# Minibinder design against Csx3

The target is the CRISPR-associated protein Csx3 from the TACK group.

Target sequence: MGWNVKFQRFFFPQYTVIYFELGGTITPHILQLVKPPKADGKRGVIISGRGPIWLHSFLAHHYHYCKWVAHHDPRLGAVVVQSHSPDREVGEIIPFDLPKELLED

Starting binder sequence: MNLANLSEEELRKAAEIIAELAKGRMAVAVMHAMNLAREIRASGGKGEARLRRKFNRAARVYEREIKKSKGKLKKEAREKLEGLKRLIQ

Predicted complex (target, then binder):
Amino acid sequence: MGWNVKFQRFFFPQYTVIYFELGGTITPHILQLVKPPKADGKRGVIISGRGPIWLHSFLAHHYHYCKWVAHHDPRLGAVVVQSHSPDREVGEIIPFDLPKELLED
Amino acid sequence: MNLANLSEEELRKAAEIIAELAKGRMAVAVMHAMNLAREIRASGGKGEARLRRKFNRAARVYEREIKKSKGKLKKEAREKLEGLKRLIQ
Repeated sequence: MGWNVKFQRFFFPQYTVIYFELGGTITPHILQLVKPPKADGKRGVIISGRGPIWLHSFLAHHYHYCKWVAHHDPRLGAVVVQSHSPDREVGEIIPFDLPKELLED
Repeated sequence: MNLANLSEEELRKAAEIIAELAKGRMAVAVMHAMNLAREIRASGGKGEARLRRKFNRAARVYEREIKKSKGKLKKEAREKLEGLKRLIQ
């Protein structure tokens, strides 16, 4: 069965958005194969997508070089889980909404 | 200042200011539309139809958010939309 993690990357002044979408059922083996898009270490990163906890953890770890790392919670916004910057605190919620019309089919 | 006559770089800076003042969907939409407009100008015609469809989707989201906004933000965001459309005529 195919595994497929598709990424879209959006650049904004304050952060990069890394959106991912799963094309089907995946197993942890995918972590050996996935190539997350490059972000910008001078900015924070918001990770957005529906997926298993271990994929989110992997991506958050991958982007540790960013100024801060947040996960997009569709109800809350972008929740900061790691920060190297005094501008953002862990647990802070950044207002954020990713319109589905902007996502590729 | 009249945002409709700005250069590409000035339009980019204006979009960043709008994205900072706006929150959520408007900020995402305006920056995505700006990035797409730059790609369209850089494309040399290759894949332009696909890029323009993506731009139109982003512009529709941005326009809907403009209609929900008020005051100075609404006026400036409207002018930015006009500038983006002109940039890729």

All structures and binding outcomes here are computed predictions, not measurements.

## Binder helix 1 and the target's C-terminal end

In trial 1, once A27I and A29Y are introduced into helix 1, the binder is predicted to bind more weakly. Neither it nor the starting design docks convincingly, so contacts cannot explain the drop. The starting design remains the incumbent, the best so far and the base for the next mutation.

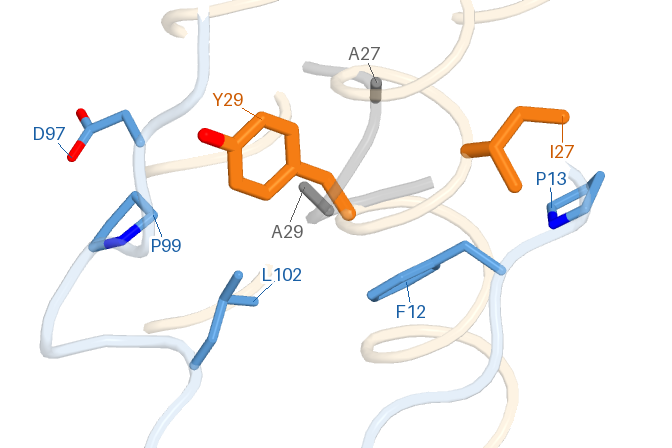
A27I and A29Y, with old side chains in gray, new ones in orange, and target F12, P13, D97, P99 and L102 in blue. Dashes in these pictures mark polar contacts in a single prediction; the text follows the consensus of the predictions, so the two can differ.

In trial 2, predicted binding with E16S goes up sharply, and this variant becomes the incumbent. The binder now settles into a defined pose, but S16 makes no consistent contact with the target, leaving the cause unclear.

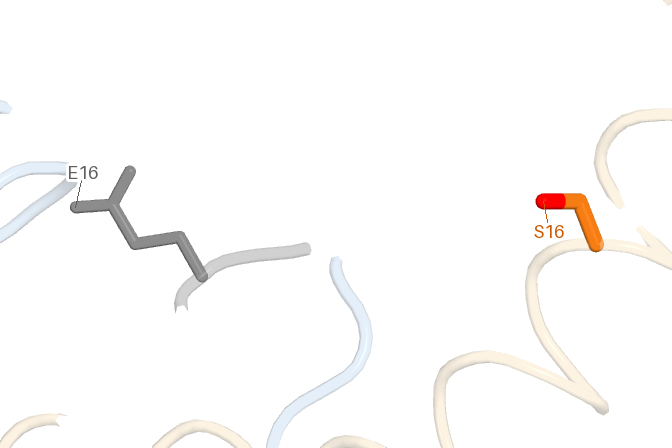
E16S, with the old binder overlaid on the new pose and no target residue close enough to show.

Trial 3 assesses the G24A, H32M, K54R variant, whose predicted binding is far stronger than the incumbent's. Where G24 only grazed the target, A24 rests against target P95 and F96. M32 covers target F10, F12 and L102 as histidine did, and its flexible, nonpolar chain plausibly suits this greasy patch better. On helix 2, R54 keeps the salt bridge to target E104 and adds a hydrogen bond to the backbone of target L102. All three mutations carry forward, and their contributions cannot be separated.

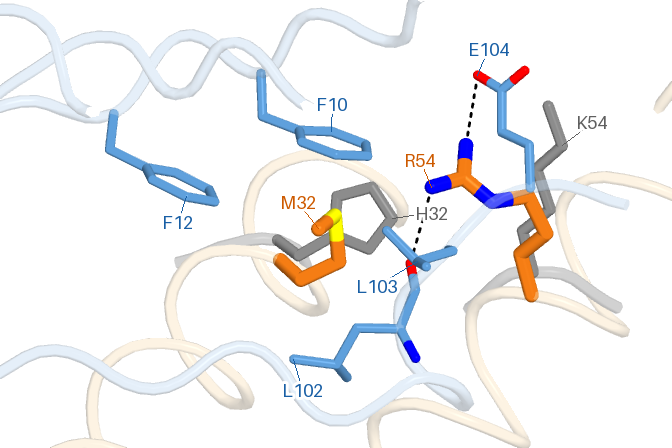
H32M and K54R beside target F10, F12, L102, L103 and E104.

In trial 4, A29L is expected to make the binder much looser than the incumbent, and it is dropped. A29 just brushes target L102, whereas leucine presses on target P99 and L102. Binder V28 moves from target L102 to P99, while binder M31 and N35 lose their packing on target Y15 and F12, respectively. The added bulk seems to lever helix 1 off those aromatic rings.

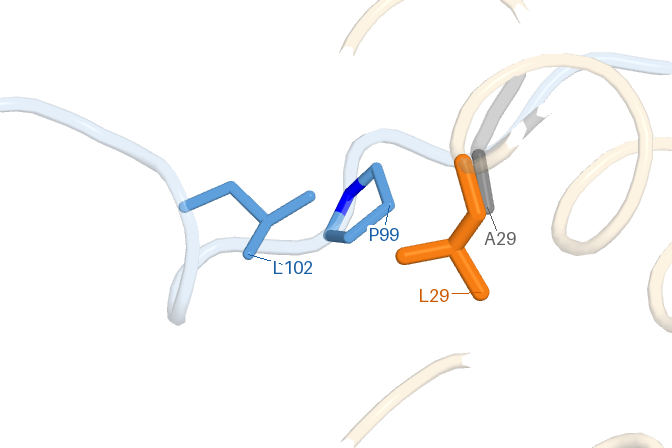
A29L beside target P99 and L102.

## Binder positions outside the contact surface

In trial 5, once S16E restores the original glutamate, the binder is predicted to be neither tighter nor weaker. Neither residue touches the target consistently, and S16 stays. Whatever helped in trial 2 appears unnecessary with the trial 3 mutations in place.

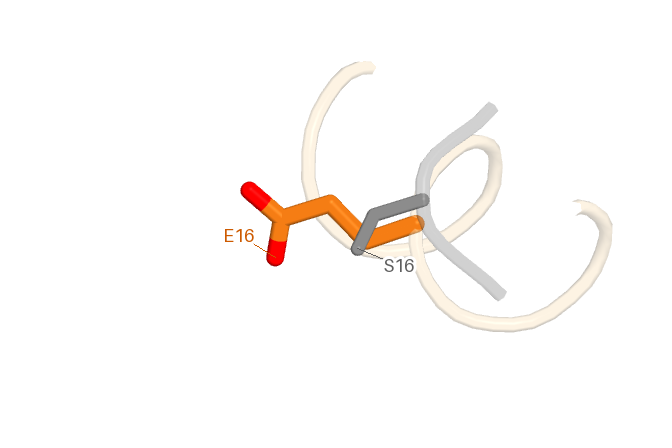
S16E, with no target residue near enough to draw.

In trial 6, computed binding with A33M and R38E goes up, and both join the incumbent. Neither helix 1 position holds a contact with the target before or after. Elsewhere, binder V61 gains packing on target P99 and binder R54 loses its backbone hydrogen bond, so the benefit looks indirect and cannot be assigned to either mutation.

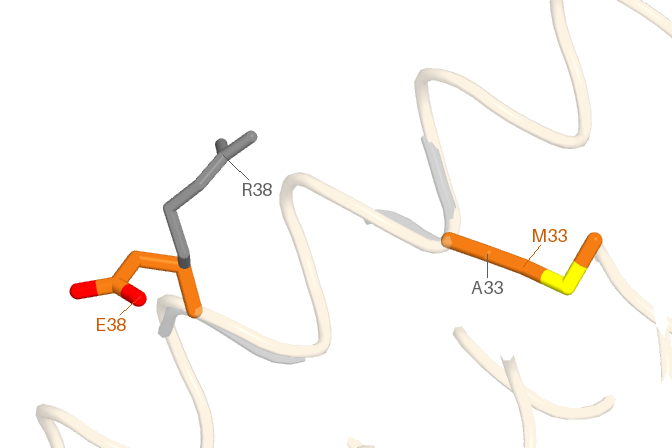
A33M and R38E, with no target residue in drawing range.

## The target surface from R75 to E104

Trial 7 assesses the L21V, R54L variant, whose modelled binding is far weaker than the incumbent's. L21 lies against target R75, while the shorter valine only skims target L76, F96 and D97. L54 still touches target E104 but has no charge to pair with it, and binder R50 takes over the salt bridge. Either change could be costly, and neither is kept.

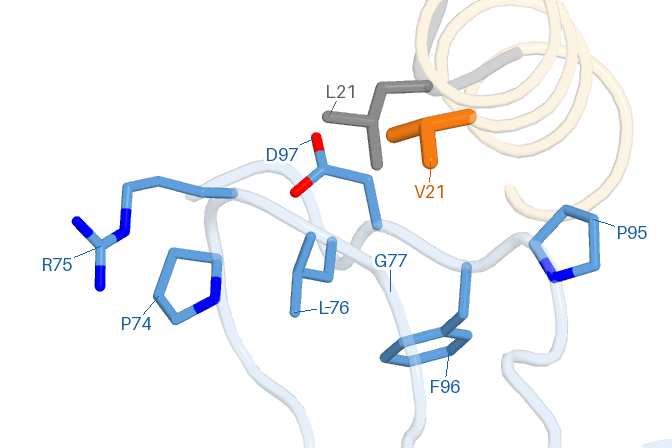
L21V near target R75, L76, F96 and D97.

In trial 8, A24V with A29G is predicted to give a much looser binder, so the incumbent stands. V24 extends alanine's contacts to target D97, and G29 brushes target L102 much as A29 did. Further along the helix, binder M31 loses target Y15, and binder M32 and N35 stop packing on target F12. The branched valine may wedge the helix outward, or glycine may destabilize it.

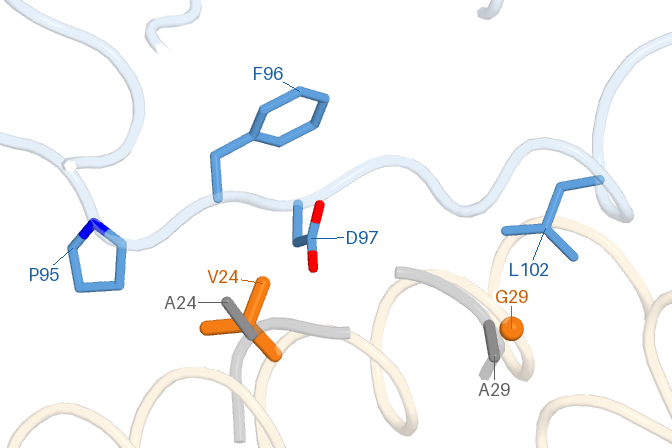
A24V and A29G with target P95, F96, D97 and L102.

In trial 9, once L21I, A24K and R57E are introduced, the modelled binder becomes far weaker and is discarded. It adopts a different pose, with position 24 on target F10 instead of P95 and F96, and no lasting contact from I21 or E57. R57 had paired with target D105 and hydrogen-bonded to the backbone of target E101 and L103. Glutamate can do neither and is probably repelled by this acidic stretch, though its share of the loss is unknown.

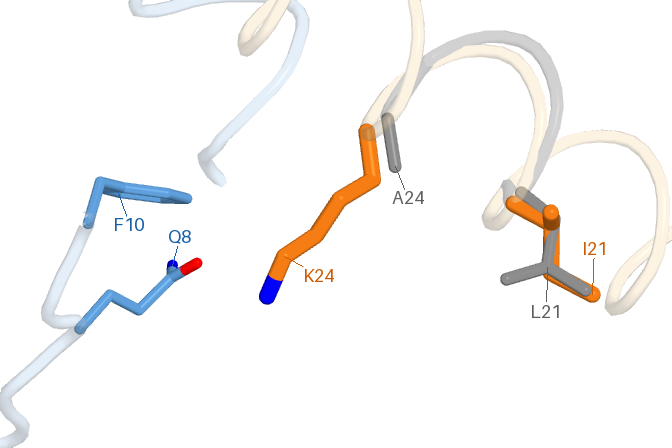
A24K and L21I with target Q8 and F10, the old binder overlaid on the new pose.

In trial 10, predicted binding with A24T and V28I falls steeply, and neither is retained. Both positions keep their partners: target P95 and F96 for 24, and target F12, F96 and L102 for 28. Yet binder M31 slips off target Y15 and binder N35 off target F12, suggesting that at least one of the mutated sites has little spare room.

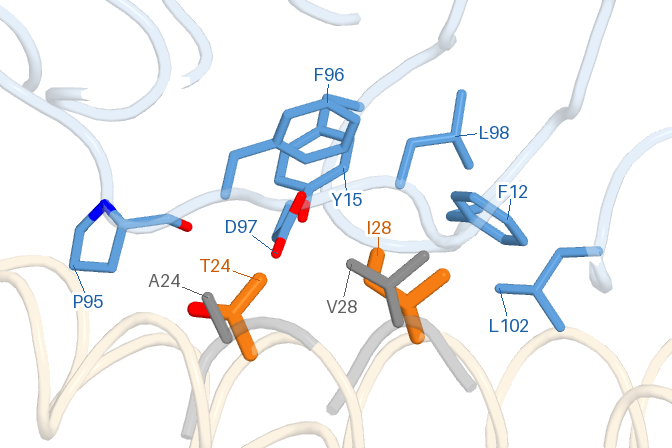
A24T and V28I among target F12, Y15, P95, F96 and L102.

Trial 11 assesses A29Y alone, and its predicted binding is far weaker than that of the incumbent, which stays. The light touch of A29 on target L102 gives way to a complex with no reliable arrangement. As with leucine, the likely problem is size.

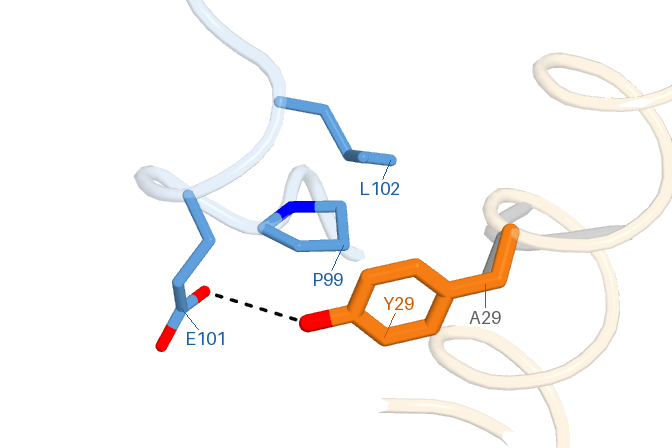
A29Y near target P99, E101 and L102.

In trial 12, R25F is expected to loosen binding greatly and is rejected. Phenylalanine lies on target D97 and P99 as arginine did, but cannot form the salt bridge to D97. The pose shifts, taking binder A24 from target P95 and F96 over to F12. The charge pair may help hold helix 1 in register.

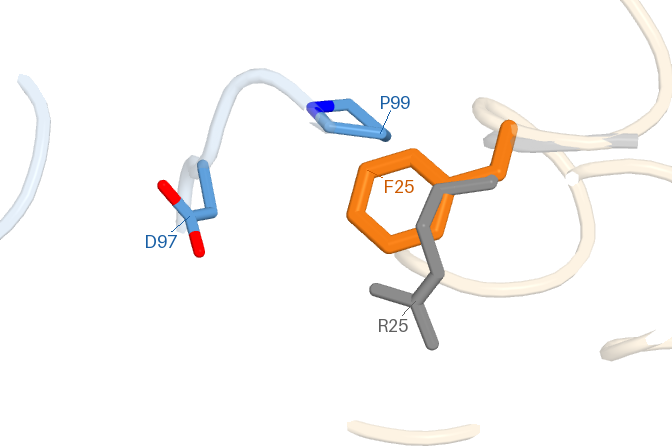
R25F with target D97 and P99, the old binder superposed on the new pose.

## The target's aromatic patch and acidic tail

In trial 13, once A24V and N35I are introduced, predicted binding becomes far weaker, leaving the incumbent in place. V24 again reaches target D97, and binder M31 trades target Y15 for P13. I35 still contacts target F12, but its nonpolar side chain cannot replace asparagine's hydrogen bond to the backbone of target F11. Both crowding and the lost bond may contribute.

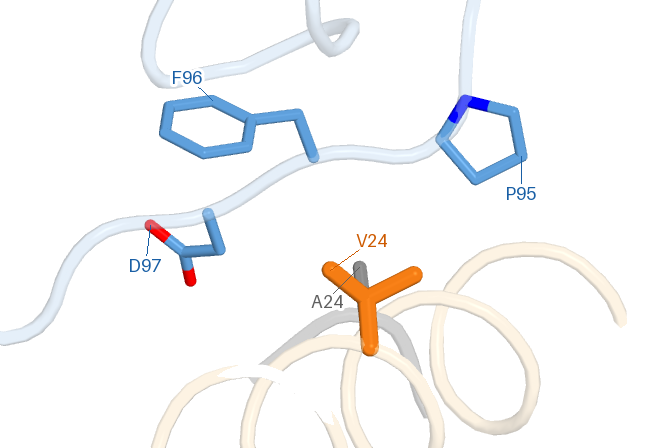
A24V against target P95, F96 and D97.

In trial 14, computed binding with A24L drops sharply, so alanine stays. Leucine keeps target P95 but loses F96, and binder M31 again leaves target Y15. This single mutation supports the inference that position 24 sits too close to the target for a large side chain.

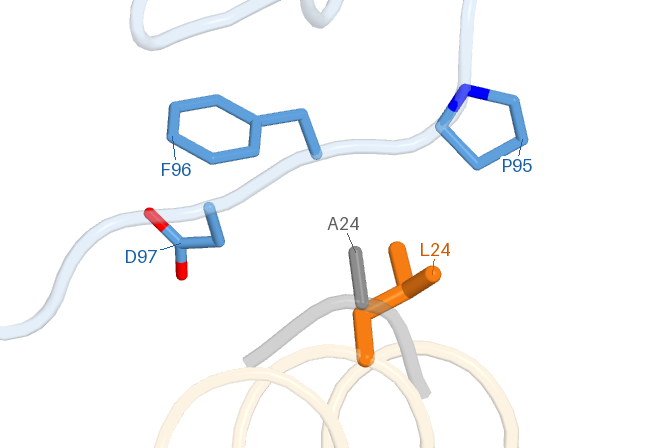
A24L beside target P95, F96 and D97.

Trial 15 assesses R57K, whose predicted binding is on par with the incumbent's, and R57 remains. Lysine preserves the salt bridge to target D105 but gives up the backbone hydrogen bonds to target E101 and L103, while binder R54 regains one to target L102. Positive charge may matter more here than arginine's particular hydrogen bonds.

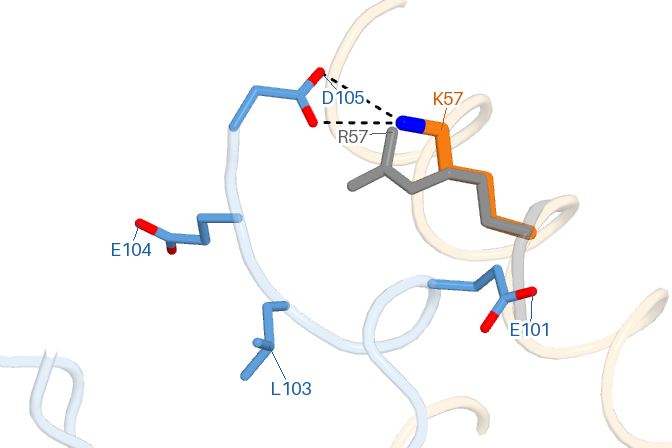
R57K with target E101, L103, E104 and D105.

## The face of binder helix 1

In trial 16, A24V, A29M and M32L are predicted to make a much looser binder, and none carries forward. The incumbent uses these positions to meet target P95, F96, L102, F10 and F12, but the variant cannot be placed reliably. Crowding at 24 and 29 would fit earlier trials, and the effect of M32L is unresolved.

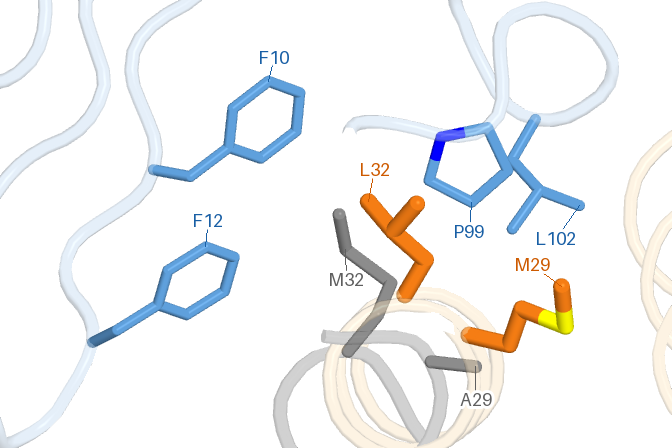
M32L and A29M near target F10, F12, P99 and L102.

In trial 17, once L21R, A29F and R57E are introduced, the binder is computed to be far weaker and is set aside. No dependable pose emerges, so any explanation is tentative. In the incumbent's pose, these mutations would put a positive charge beside target R75, a bulky ring beside target L102 and a negative charge beside target D105.

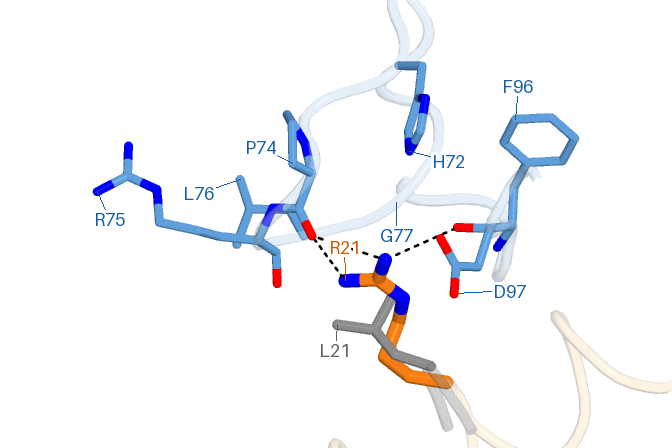
L21R near target H72, P74, R75, L76, F96 and D97.

In trial 18, predicted binding with A29F, N35D and A58S goes far down, and the incumbent holds. F29 presses on target P99 and L102 as leucine did in trial 4, with the same displacement of binder V28 and M31, and binder R25 switches its salt bridge from target D97 to E101. D35 keeps target F12 but loses the hydrogen bond to target F11, plausibly because aspartate lacks a side-chain donor. S58 on helix 2, like the alanine before it, only grazes target L102.

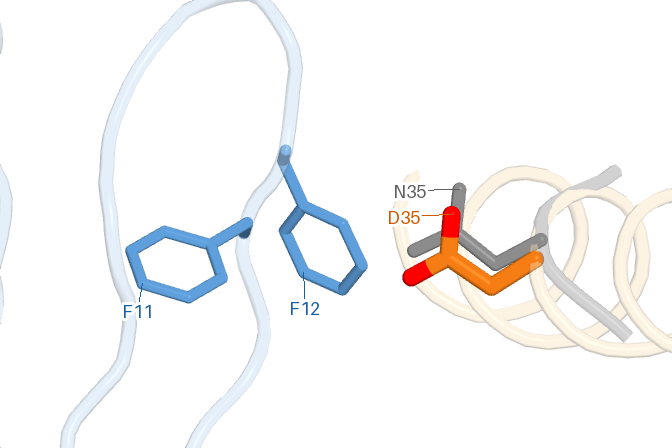
N35D beside target F11 and F12.

## The whole interface

The best design is the one from trial 6, carrying E16S, G24A, H32M, A33M, R38E and K54R. It has a confidently modelled interface and is predicted to bind far better than the starting design.

Final binder sequence: MNLANLSEEELRKAASIIAELAKARMAVAVMMMMNLAEEIRASGGKGEARLRRRFNRAARVYEREIKKSKGKLKKEAREKLEGLKRLIQ

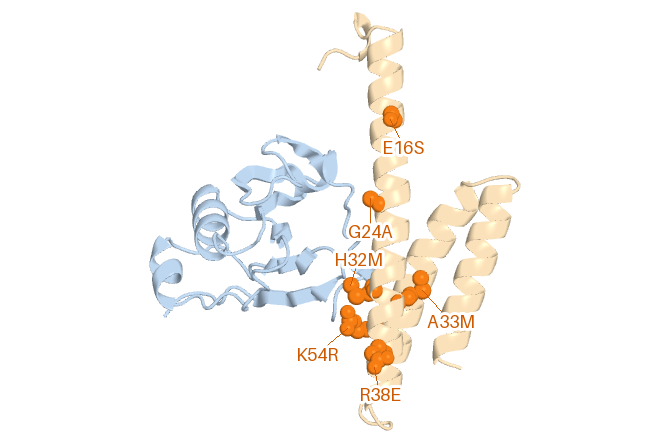
The final complex, with the target in pale blue, the binder in pale orange and side chains that differ from the start as orange spheres.

The predictions favor a closely seated, largely nonpolar helix 1. Binder L21 meets target R75, binder A24 meets target P95 and F96, and binder V28, M31 and M32 cover target F10, F12, Y15, F96 and L102. Polar contacts flank this patch, with binder R25 pairing with target D97 and binder N35 bonding to the backbone of target F11.

On helix 2, the predictions favor positive charges facing the acidic tail: binder R54 for target E104, and arginine or lysine at 57 for target D105. Binder R64 pairs with target E101 and binder V61 rests on target P99, E101 and L102, though neither position is varied.

The clearest things to avoid are bulky side chains at binder positions 24 and 29, where alanine fares best, and an aromatic ring in place of binder R25. Removing or reversing the charges at 54 and 57 also looks unfavorable, though it is only tested alongside other mutations. Extra local contact does not improve predicted binding in any trial where helix 1 also loses its hold on target Y15.